# Antibody edits against a Parcubacteria four-helix bundle

The surface this antibody Fv covers consists of two helical stretches and the loops that follow them, with hydrophobic and aromatic side chains bordered by lysines. It belongs to a four-helix bundle protein from the Parcubacteria group, and the sequence may be just one domain.

Target: MRKLYIYVYTIGNKLPKRDKLGIHNYIEKEFLQAFSFLINASLEPKSEKVTSVKKARLQIETLKQLFRTEYEIKVITEKAYLNIELKLQEISKMTNGWLKYLQTQNPLNQN

Starting design: VH: EVQLVESGGGLIQPGGSLRLSCVVSGFNLSYFEMSWIRQAPGKGLEWVSVIAPAGITLYADSVKGRFTISRDSSQNTLYLQMNSLRAEDTAVYYCARFFNIPLAWGQGTLVTVSS VL: DIQMTQSPSPLSASVGDRVTITCQASQDISNDLNWYQQKPGKAPKLLIHDASSLQAGVPSRFSGSGSGTDFTFTISSLQPEDIATYYCQQDYRSRVTFGGGTKVEIK

Computed backbone of the complex, before any changes:
């Protein structure tokens, strides 16, 4: 997460003002929200971690769609998009794996 | 079978550095919170650090700024980089997986900080 | 931090005795409490997880109870091989904490 955010932030510095303050700024905010949910999961009680990890997973899927849109409107290169997508897939696998094992250990989230 | 094996301990002078390794088998460490715990000779158990999936890290106040937890998912290995070592860092260091059954501990690696 | 206060320390008992160790958390930790046995020169061995769940392969003379802030670990009939230090540990938060330990000795 942290390394990918730095990469995305660095891309923003090279964008025209319209794109940096438009879609890319929105993407950066959504990225920080996903990061914040994962931080909360690390700080929260064991029984409450599932909720924060679920929210992070939803934000990660949202980010995949937003980066695809950013690529389709030609704000970022295909190379940048494929690199970001590869990293998001890795983060998604880790987050899904974490959620799977948390749910087997937390009966309060069986609703 | 779940197995955790620590290495990299030894005798070091104050101010020196060591990197501890924990090779994990029987599970993918990338999906779990992974922890370092230490035990000074004749003393109780003390939490040192944890790394969560997606790379969130937490540290005990006594080691913040000196120790860095990390992992290599391709080698299924957990690391603890220890810098600016002090005599009070002398302990057996364990890697552990908590929060998920089965809970697992390594056998530990001894770090001795002495002039 | 969640402080874990463990008593008694140390503890002496005879073979066959019922041994009771208590652990108090500084805040409600639900049932997120584990009990470990540690013998000299060895890593801690999990006996009880989630306050009362016996780990596979652990003898039935070991048991745990409690929730919230007050927890109890019991050896129903002390055996010579049970000489060890016992620790409680909360895993309610990622910053886990341990009790001070109870060294169990045969008198």
């Amino acid at each position: 997460m942290r390394k990918l955010y730095i990469y995305v932030y660095t891309i923003g510095n090279k964008l025209p003002k319209r794109d940096k303050l438009g879609i890319h700024n929105y993407i950066e905010k959504e990225f920080l929200q996903a990061f914040s949910f994962l931080i909360n999961a690390s700080l929260e009680p064991k029984s409450e971690k599932v909720t924060s990890v679920k929210k992070a997973r939803l934000q990660i899927e949202t980010l995949k769609q937003l980066f695809r849109t950013e690529y389709e409107i030609k704000v970022i290169t295909e190379k940048a998009y494929l690199n970001i997508e590869l990293k998001l897939q890795e983060i998604s696998k880790m987050t899904n794996g974490w959620l799977k094992y948390l749910q087997t250990q937390n009966p309060l989230n069986q609703n | 079978e779940v197995q955790l094996v620590e290495s990299g301990g030894g005798l070091i002078q104050p101010g020196g550095s060591l990197r501890l390794s924990c090779v994990v088998s029987g599970f993918n460490l990338s999906y779990f919170e992974m922890s370092w715990i230490r035990q000074a000779p004749g003393k109780g158990l003390e939490w040192v650090s944890v790394i969560a999936p997606a790379g969130i890290t937490l540290y005990a106040d006594s080691v913040k700024g000196r120790f860095t937890i990390s992992r290599d998912s391709s080698q299924n290995t957990l690391y603890l980089q220890m810098n600016s070592l002090r005599a009070e860092d002398t302990a057996v260091y364990y890697c552990a997986r908590f929060f998920n059954i089965p809970l697992a501990w390594g056998q530990g690696t001894l770090v001795t900080v002495s002039s | 931090d969640i402080q874990m206060t463990q008593s008694p320390s140390p503890l002496s008992a005879s073979v066959g005795d019922r041994v009771t160790i208590t652990c108090q958390a500084s805040q409600d930790i639900s049932n997120d409490l584990n009990w470990y046995q540690q013998k000299p020169g060895k890593a801690p061995k999990l006996l009880i997880h989630d306050a009362s769940s016996l780990q596979a392969g652990v003898p039935s003379r070991f048991s745990g109870s409690g929730s919230g802030t007050d927890f109890t670990f019991t050896i129903s009939s002390l055996q010579p091989e049970d000489i060890a230090t016992y620790y409680c540990q909360q895993d309610y938060r990622s910053r886990v904490t341990f009790g001070g330990g109870t060294k169990v000795e045969i008198k």

All structures and effects on binding described here are computed predictions, not laboratory measurements. Binder residues carry H: or L: for the heavy or light chain, target residues have no prefix, and numbering is sequential along each chain.

At the start, H:Y31, H:F32, H:A52 and H:P53 cover the helix bearing M94, W98 and Y101, while H:I56 lies against F35, L38, I39 and S42. H:E33 forms a salt bridge with K49, and L:D32, L:D50 and L:D91 pair with K46. Each variant is compared with the reference, the best design so far.

## H:E33H and H:A54P

Together, H:E33H and H:A54P are predicted to be severely damaging, and no reliable pose emerges. Histidine removes the carboxylate that pairs with K49, while proline constrains the CDR-H2 backbone near L38 and M94. Either could be responsible, and neither is kept.

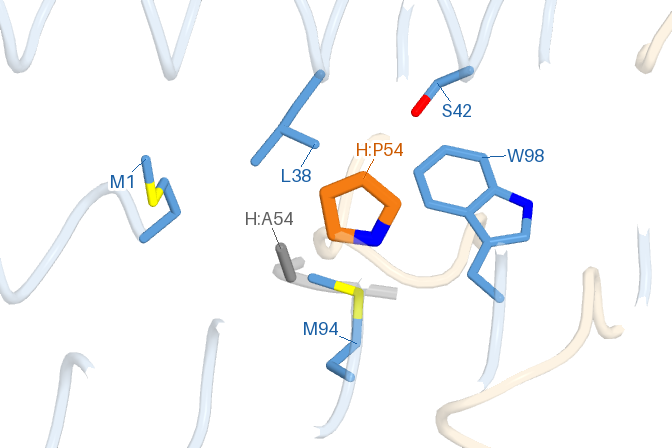
H:A54P near L38, M94 and W98, with the old side chain gray, the new one orange and target residues blue. The close-ups each come from a single predicted structure, whose polar contacts are dashed; the description keeps to bonds found in a majority of the models.

## H:F99Q, H:N100G and L:D32N

The variant with H:F99Q, H:N100G and L:D32N is a better predicted binder and becomes the reference. H:Q99 packs against Q105, which the phenylalanine only grazes. However, H:G100 gives up the hydrogen bond to the Y101 backbone, H:I101 loses its backbone bond to Q105, and L:N32 cannot keep the salt bridge to K46. These contacts do not readily explain the gain.

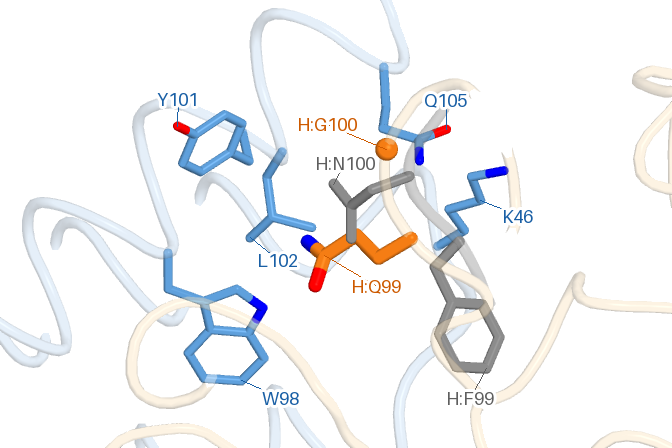
H:F99Q and H:N100G beside Y101, L102 and Q105.

## H:P53N

H:P53N alone is predicted to impair binding greatly, leaving the complex without a dependable pose. The proline ring rests on M94 and W98. Asparagine is polar and more flexible, so it probably loses both that nonpolar fit and the loop shape that proline enforces. H:P53 stays.

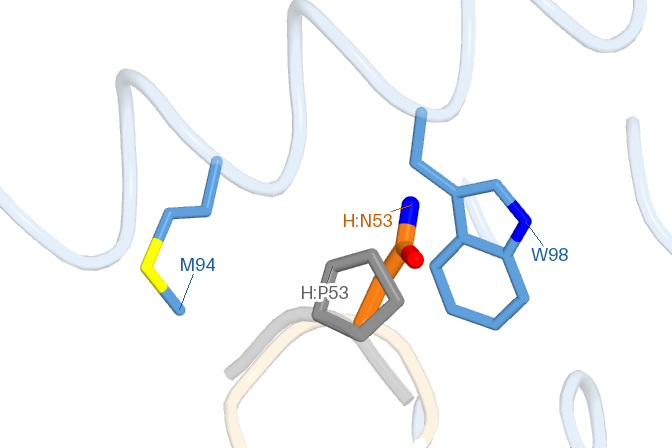
H:P53N next to M94 and W98.

## H:Y31K, H:F32Y and H:L58F

The calculation strongly disfavors H:Y31K with H:F32Y and H:L58F, and cannot place the variant confidently. In the reference, H:Y31 covers M94, G97 and Y101, H:F32 meets Y101, and H:L58 meets L43. A lysine on this largely nonpolar surface, close to K93, is a plausible cause, though the other edits could also contribute. All are dropped.

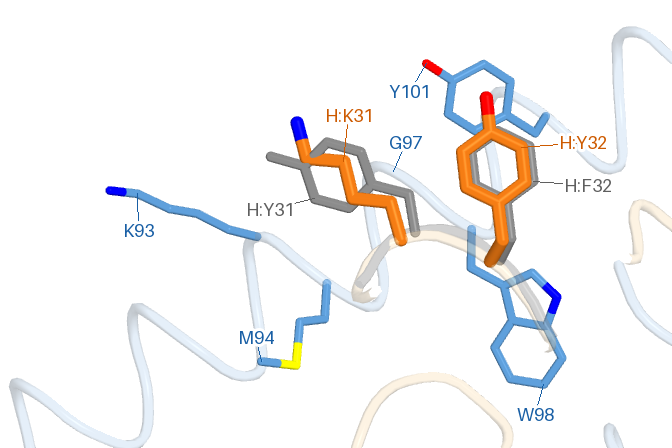
H:Y31K and H:F32Y along K93, M94, G97 and Y101.

## H:I56Y, L:N32D and L:R93L

Combining H:I56Y, L:N32D and L:R93L gives a much poorer predicted binder, which is set aside. The pose shifts, and tyrosine reaches L43 but leaves F35 and L38, suggesting that its ring does not fit the isoleucine's site. L:L93 keeps P45 but loses the hydrogen bond to the L43 backbone, and H:E33 comes off W98. The restored salt bridge from L:D32 to K46 does not compensate.

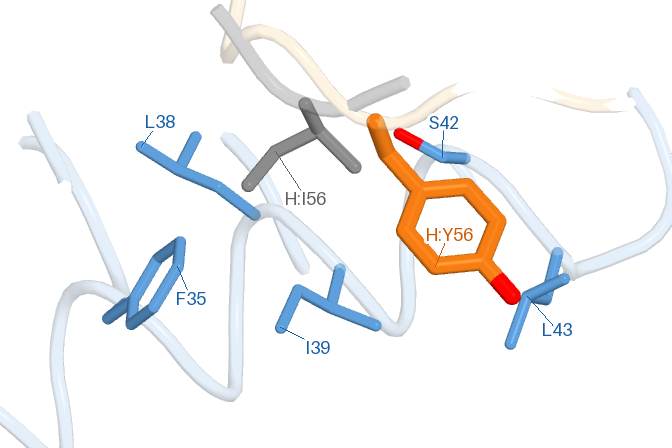
H:I56Y among F35, L38, I39, S42 and L43.

## H:Q99F and L:N32D

Reverting H:Q99F and L:N32D is predicted to be damaging, so the reference stands. Phenylalanine packs on K46 instead of Q105, and aspartate regains its salt bridge to K46. Since this variant is simply the starting design with H:G100, the earlier gain appears to need H:Q99, L:N32 or both.

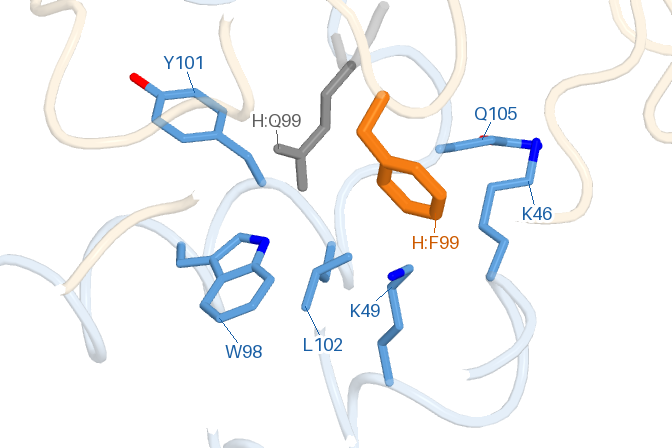
H:Q99F near K46, Y101 and Q105.

## H:Y31W and H:G100D

The pair H:Y31W and H:G100D is heavily disfavored by the calculation and is not retained. Tryptophan keeps G97 and Y101 but loses M94, perhaps because its larger ring sits differently. H:D100 gains a hydrogen bond to Q105, yet brings a charge near backbone carbonyls at the helix end. Their separate effects are unknown.

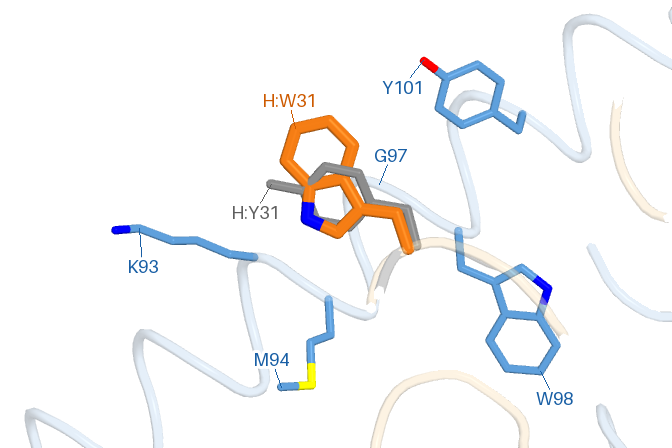
H:Y31W facing M94, G97 and Y101.

## H:S30N and H:I56L

With H:S30N and H:I56L, predicted binding is sharply impaired, and the reference is unchanged. H:N30 only brushes M94, as serine does. Leucine keeps S42 and gains L43 but loses F35, L38 and I39. The pose moves, bringing H:A54 onto L38 and L:Q55 onto L108 while H:E33 leaves W98. Leucine and isoleucine are the same size, so branching may matter here.

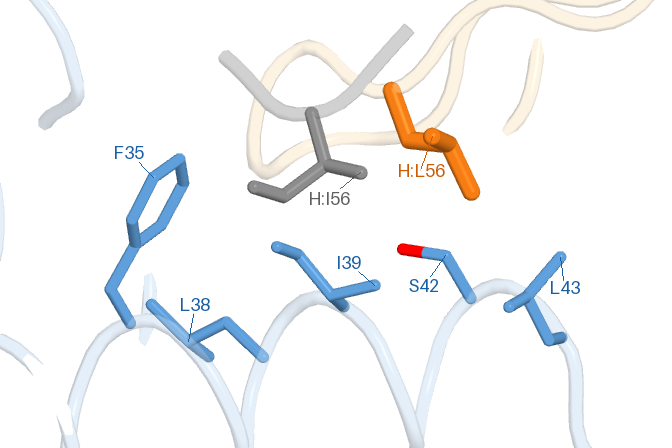
H:I56L beside F35, L38, I39, S42 and L43.

## H:S30N, H:A54V and H:I56L

The set H:S30N, H:A54V and H:I56L makes a poorer predicted binder than the reference and is also dropped. The loss is smaller than in the preceding variant, which differs only in lacking H:V54. Valine packs on L38, and H:L56 now holds I39 and S42, though still not F35 or L38. Valine may partly fill the space that leucine vacates.

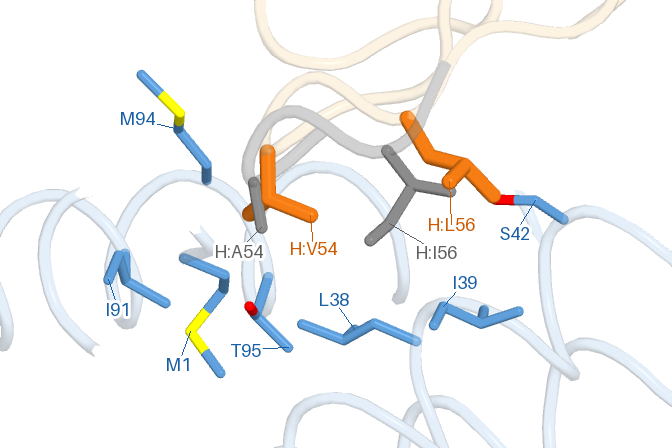
H:I56L and H:A54V near L38, I39, S42 and M94.

## H:F32L

H:F32L is predicted to be tolerated, with no clear gain or loss. Leucine packs on Y101 as phenylalanine does, and H:S30 settles against M94. A nonpolar side chain seems sufficient here, even without a ring. The reference keeps H:F32.

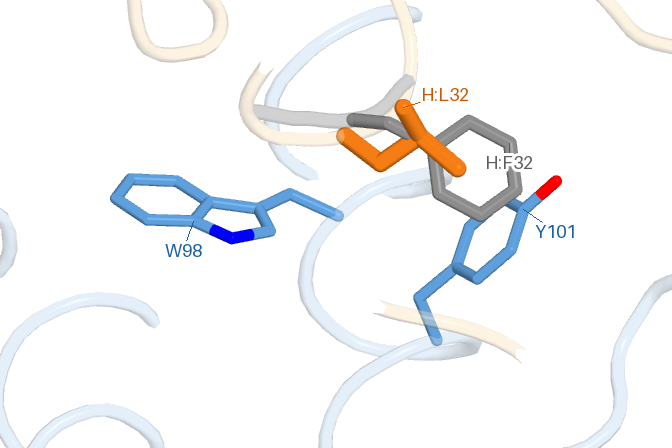
H:F32L beside W98 and Y101.

## H:I56W, H:G100L and L:S94Y

Introducing H:I56W, H:G100L and L:S94Y is predicted to be highly damaging, with no trustworthy pose. Every edit adds bulk: tryptophan in the isoleucine's site by F35 and L38, leucine beside Q105, and tyrosine where serine hydrogen-bonds to K49 and the S42 backbone. Crowding is a likely cause but cannot be traced to one position. None is carried forward.

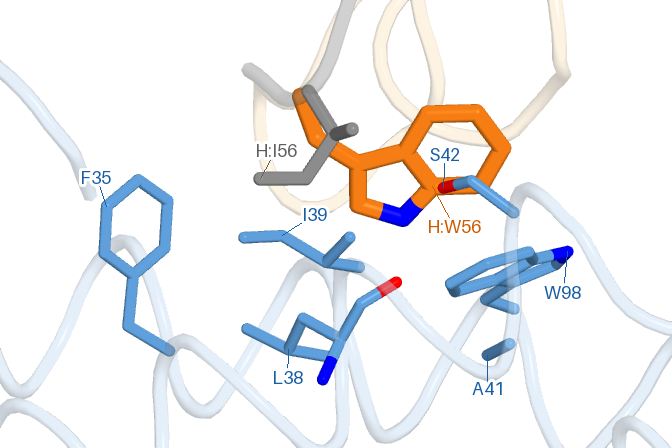
H:I56W near F35, L38, I39 and S42, with the variant laid onto the reference's pose.

## H:E33D

The calculation is indifferent to H:E33D, so glutamate remains. The shorter aspartate hardly reaches K49 and no longer packs on W98, and H:I56 loses F35 and L38. New contacts may offset this: H:A54 meets L38, H:Q99 packs on K46, and L:N32 hydrogen-bonds to K46. The K49 salt bridge thus appears dispensable in this setting.

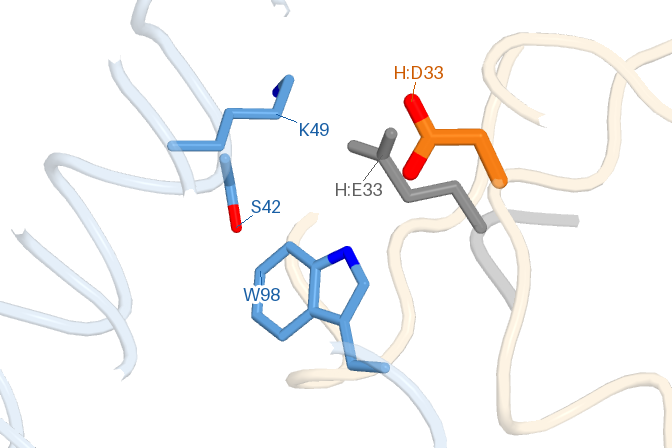
H:E33D near S42, K49 and W98.

## H:A52V and L:D91N

H:A52V with L:D91N is predicted to be advantageous, and both enter the reference. Valine keeps W98 and adds S42, bridging the two helices, while H:A54 closes onto L38. L:N91 loses the salt bridge to K46 and has no consistent target contact. Fuller packing or less crowded negative charge could explain the gain, as neither edit is tried alone.

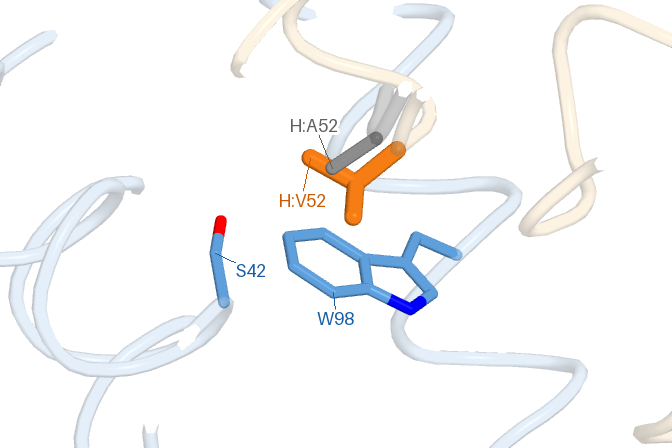
H:A52V between S42 and W98.

## H:G100N

H:G100N is predicted to improve binding, and this return to the starting residue joins the reference. Where glycine only skims Q105, asparagine hydrogen-bonds to the backbones of Y101 and T104 and packs on Y101 and P107. H:Y31 also regains K93. The neutral amide can donate hydrogen bonds to carbonyls at the helix end, which probably explains the benefit.

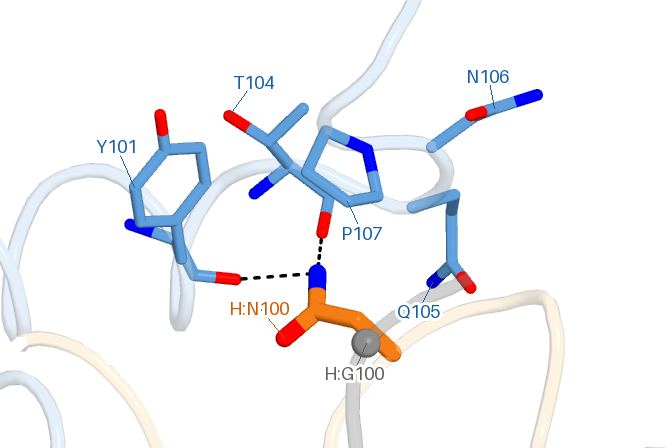
H:G100N beside Y101, T104, Q105 and P107.

## H:A54L and H:I56R

The variant carrying H:A54L and H:I56R is a far poorer predicted binder and is discarded. H:L54 reaches I91 and M94 as well as L38, while H:R56 hydrogen-bonds to S42 but leaves F35 and L38. Contacts from H:P53 to M94, H:E33 to W98 and H:Y31 to K93 disappear, suggesting that the larger side chains displace their neighbors.

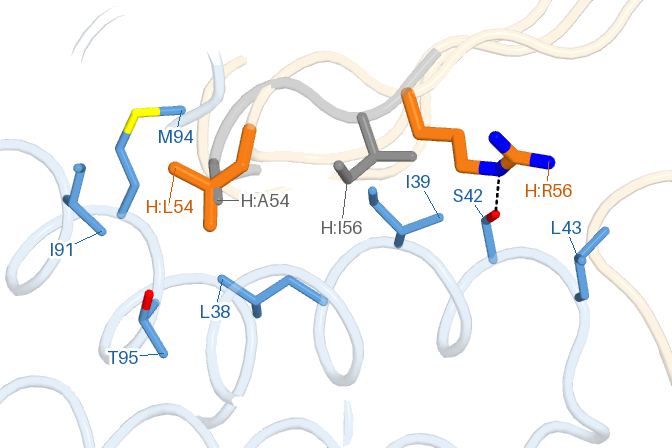
H:I56R and H:A54L near L38, I39, S42, I91 and M94.

## The overall best design

The best design is the reference reached with H:G100N. It differs from the start by H:A52V, H:F99Q, L:D32N and L:D91N, and is a much better predicted binder with a confidently modelled interface.

Final design: VH: EVQLVESGGGLIQPGGSLRLSCVVSGFNLSYFEMSWIRQAPGKGLEWVSVIVPAGITLYADSVKGRFTISRDSSQNTLYLQMNSLRAEDTAVYYCARFQNIPLAWGQGTLVTVSS VL: DIQMTQSPSPLSASVGDRVTITCQASQDISNNLNWYQQKPGKAPKLLIHDASSLQAGVPSRFSGSGSGTDFTFTISSLQPEDIATYYCQQNYRSRVTFGGGTKVEIK

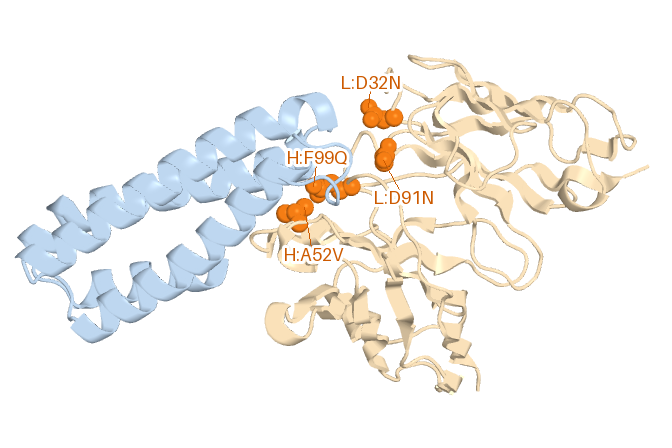
The whole final complex, with the target pale blue, the binder pale orange and side chains that differ from the start as orange spheres.

## What this target wants

The predictions favor compact nonpolar side chains across the two helices: H:P53 on M94 and W98, H:V52 between S42 and W98, and H:I56 against F35, L38, I39 and S42. Every variant replacing H:I56 fares worse, although each carries other edits. H:Y31 covers the stretch from K93 to Y101 in all the better designs, and H:F32 can be aromatic or aliphatic.

At the edges, the calculation favors neutral polar groups, most clearly H:N100 at the backbones of Y101 and T104. L:Y92, L:R93 and L:S94 hold the target backbone at K46, L43 and S42, respectively. The lysines do not seem to need every available acid, since the best design retains H:E33 at K49 but meets K46 with L:N32.

The predictions argue against replacing H:P53 with asparagine, and suggest caution with bulky or charged replacements at H:Y31 and H:I56. A new hydrogen bond or salt bridge does not rescue the variants in which that central packing is disturbed.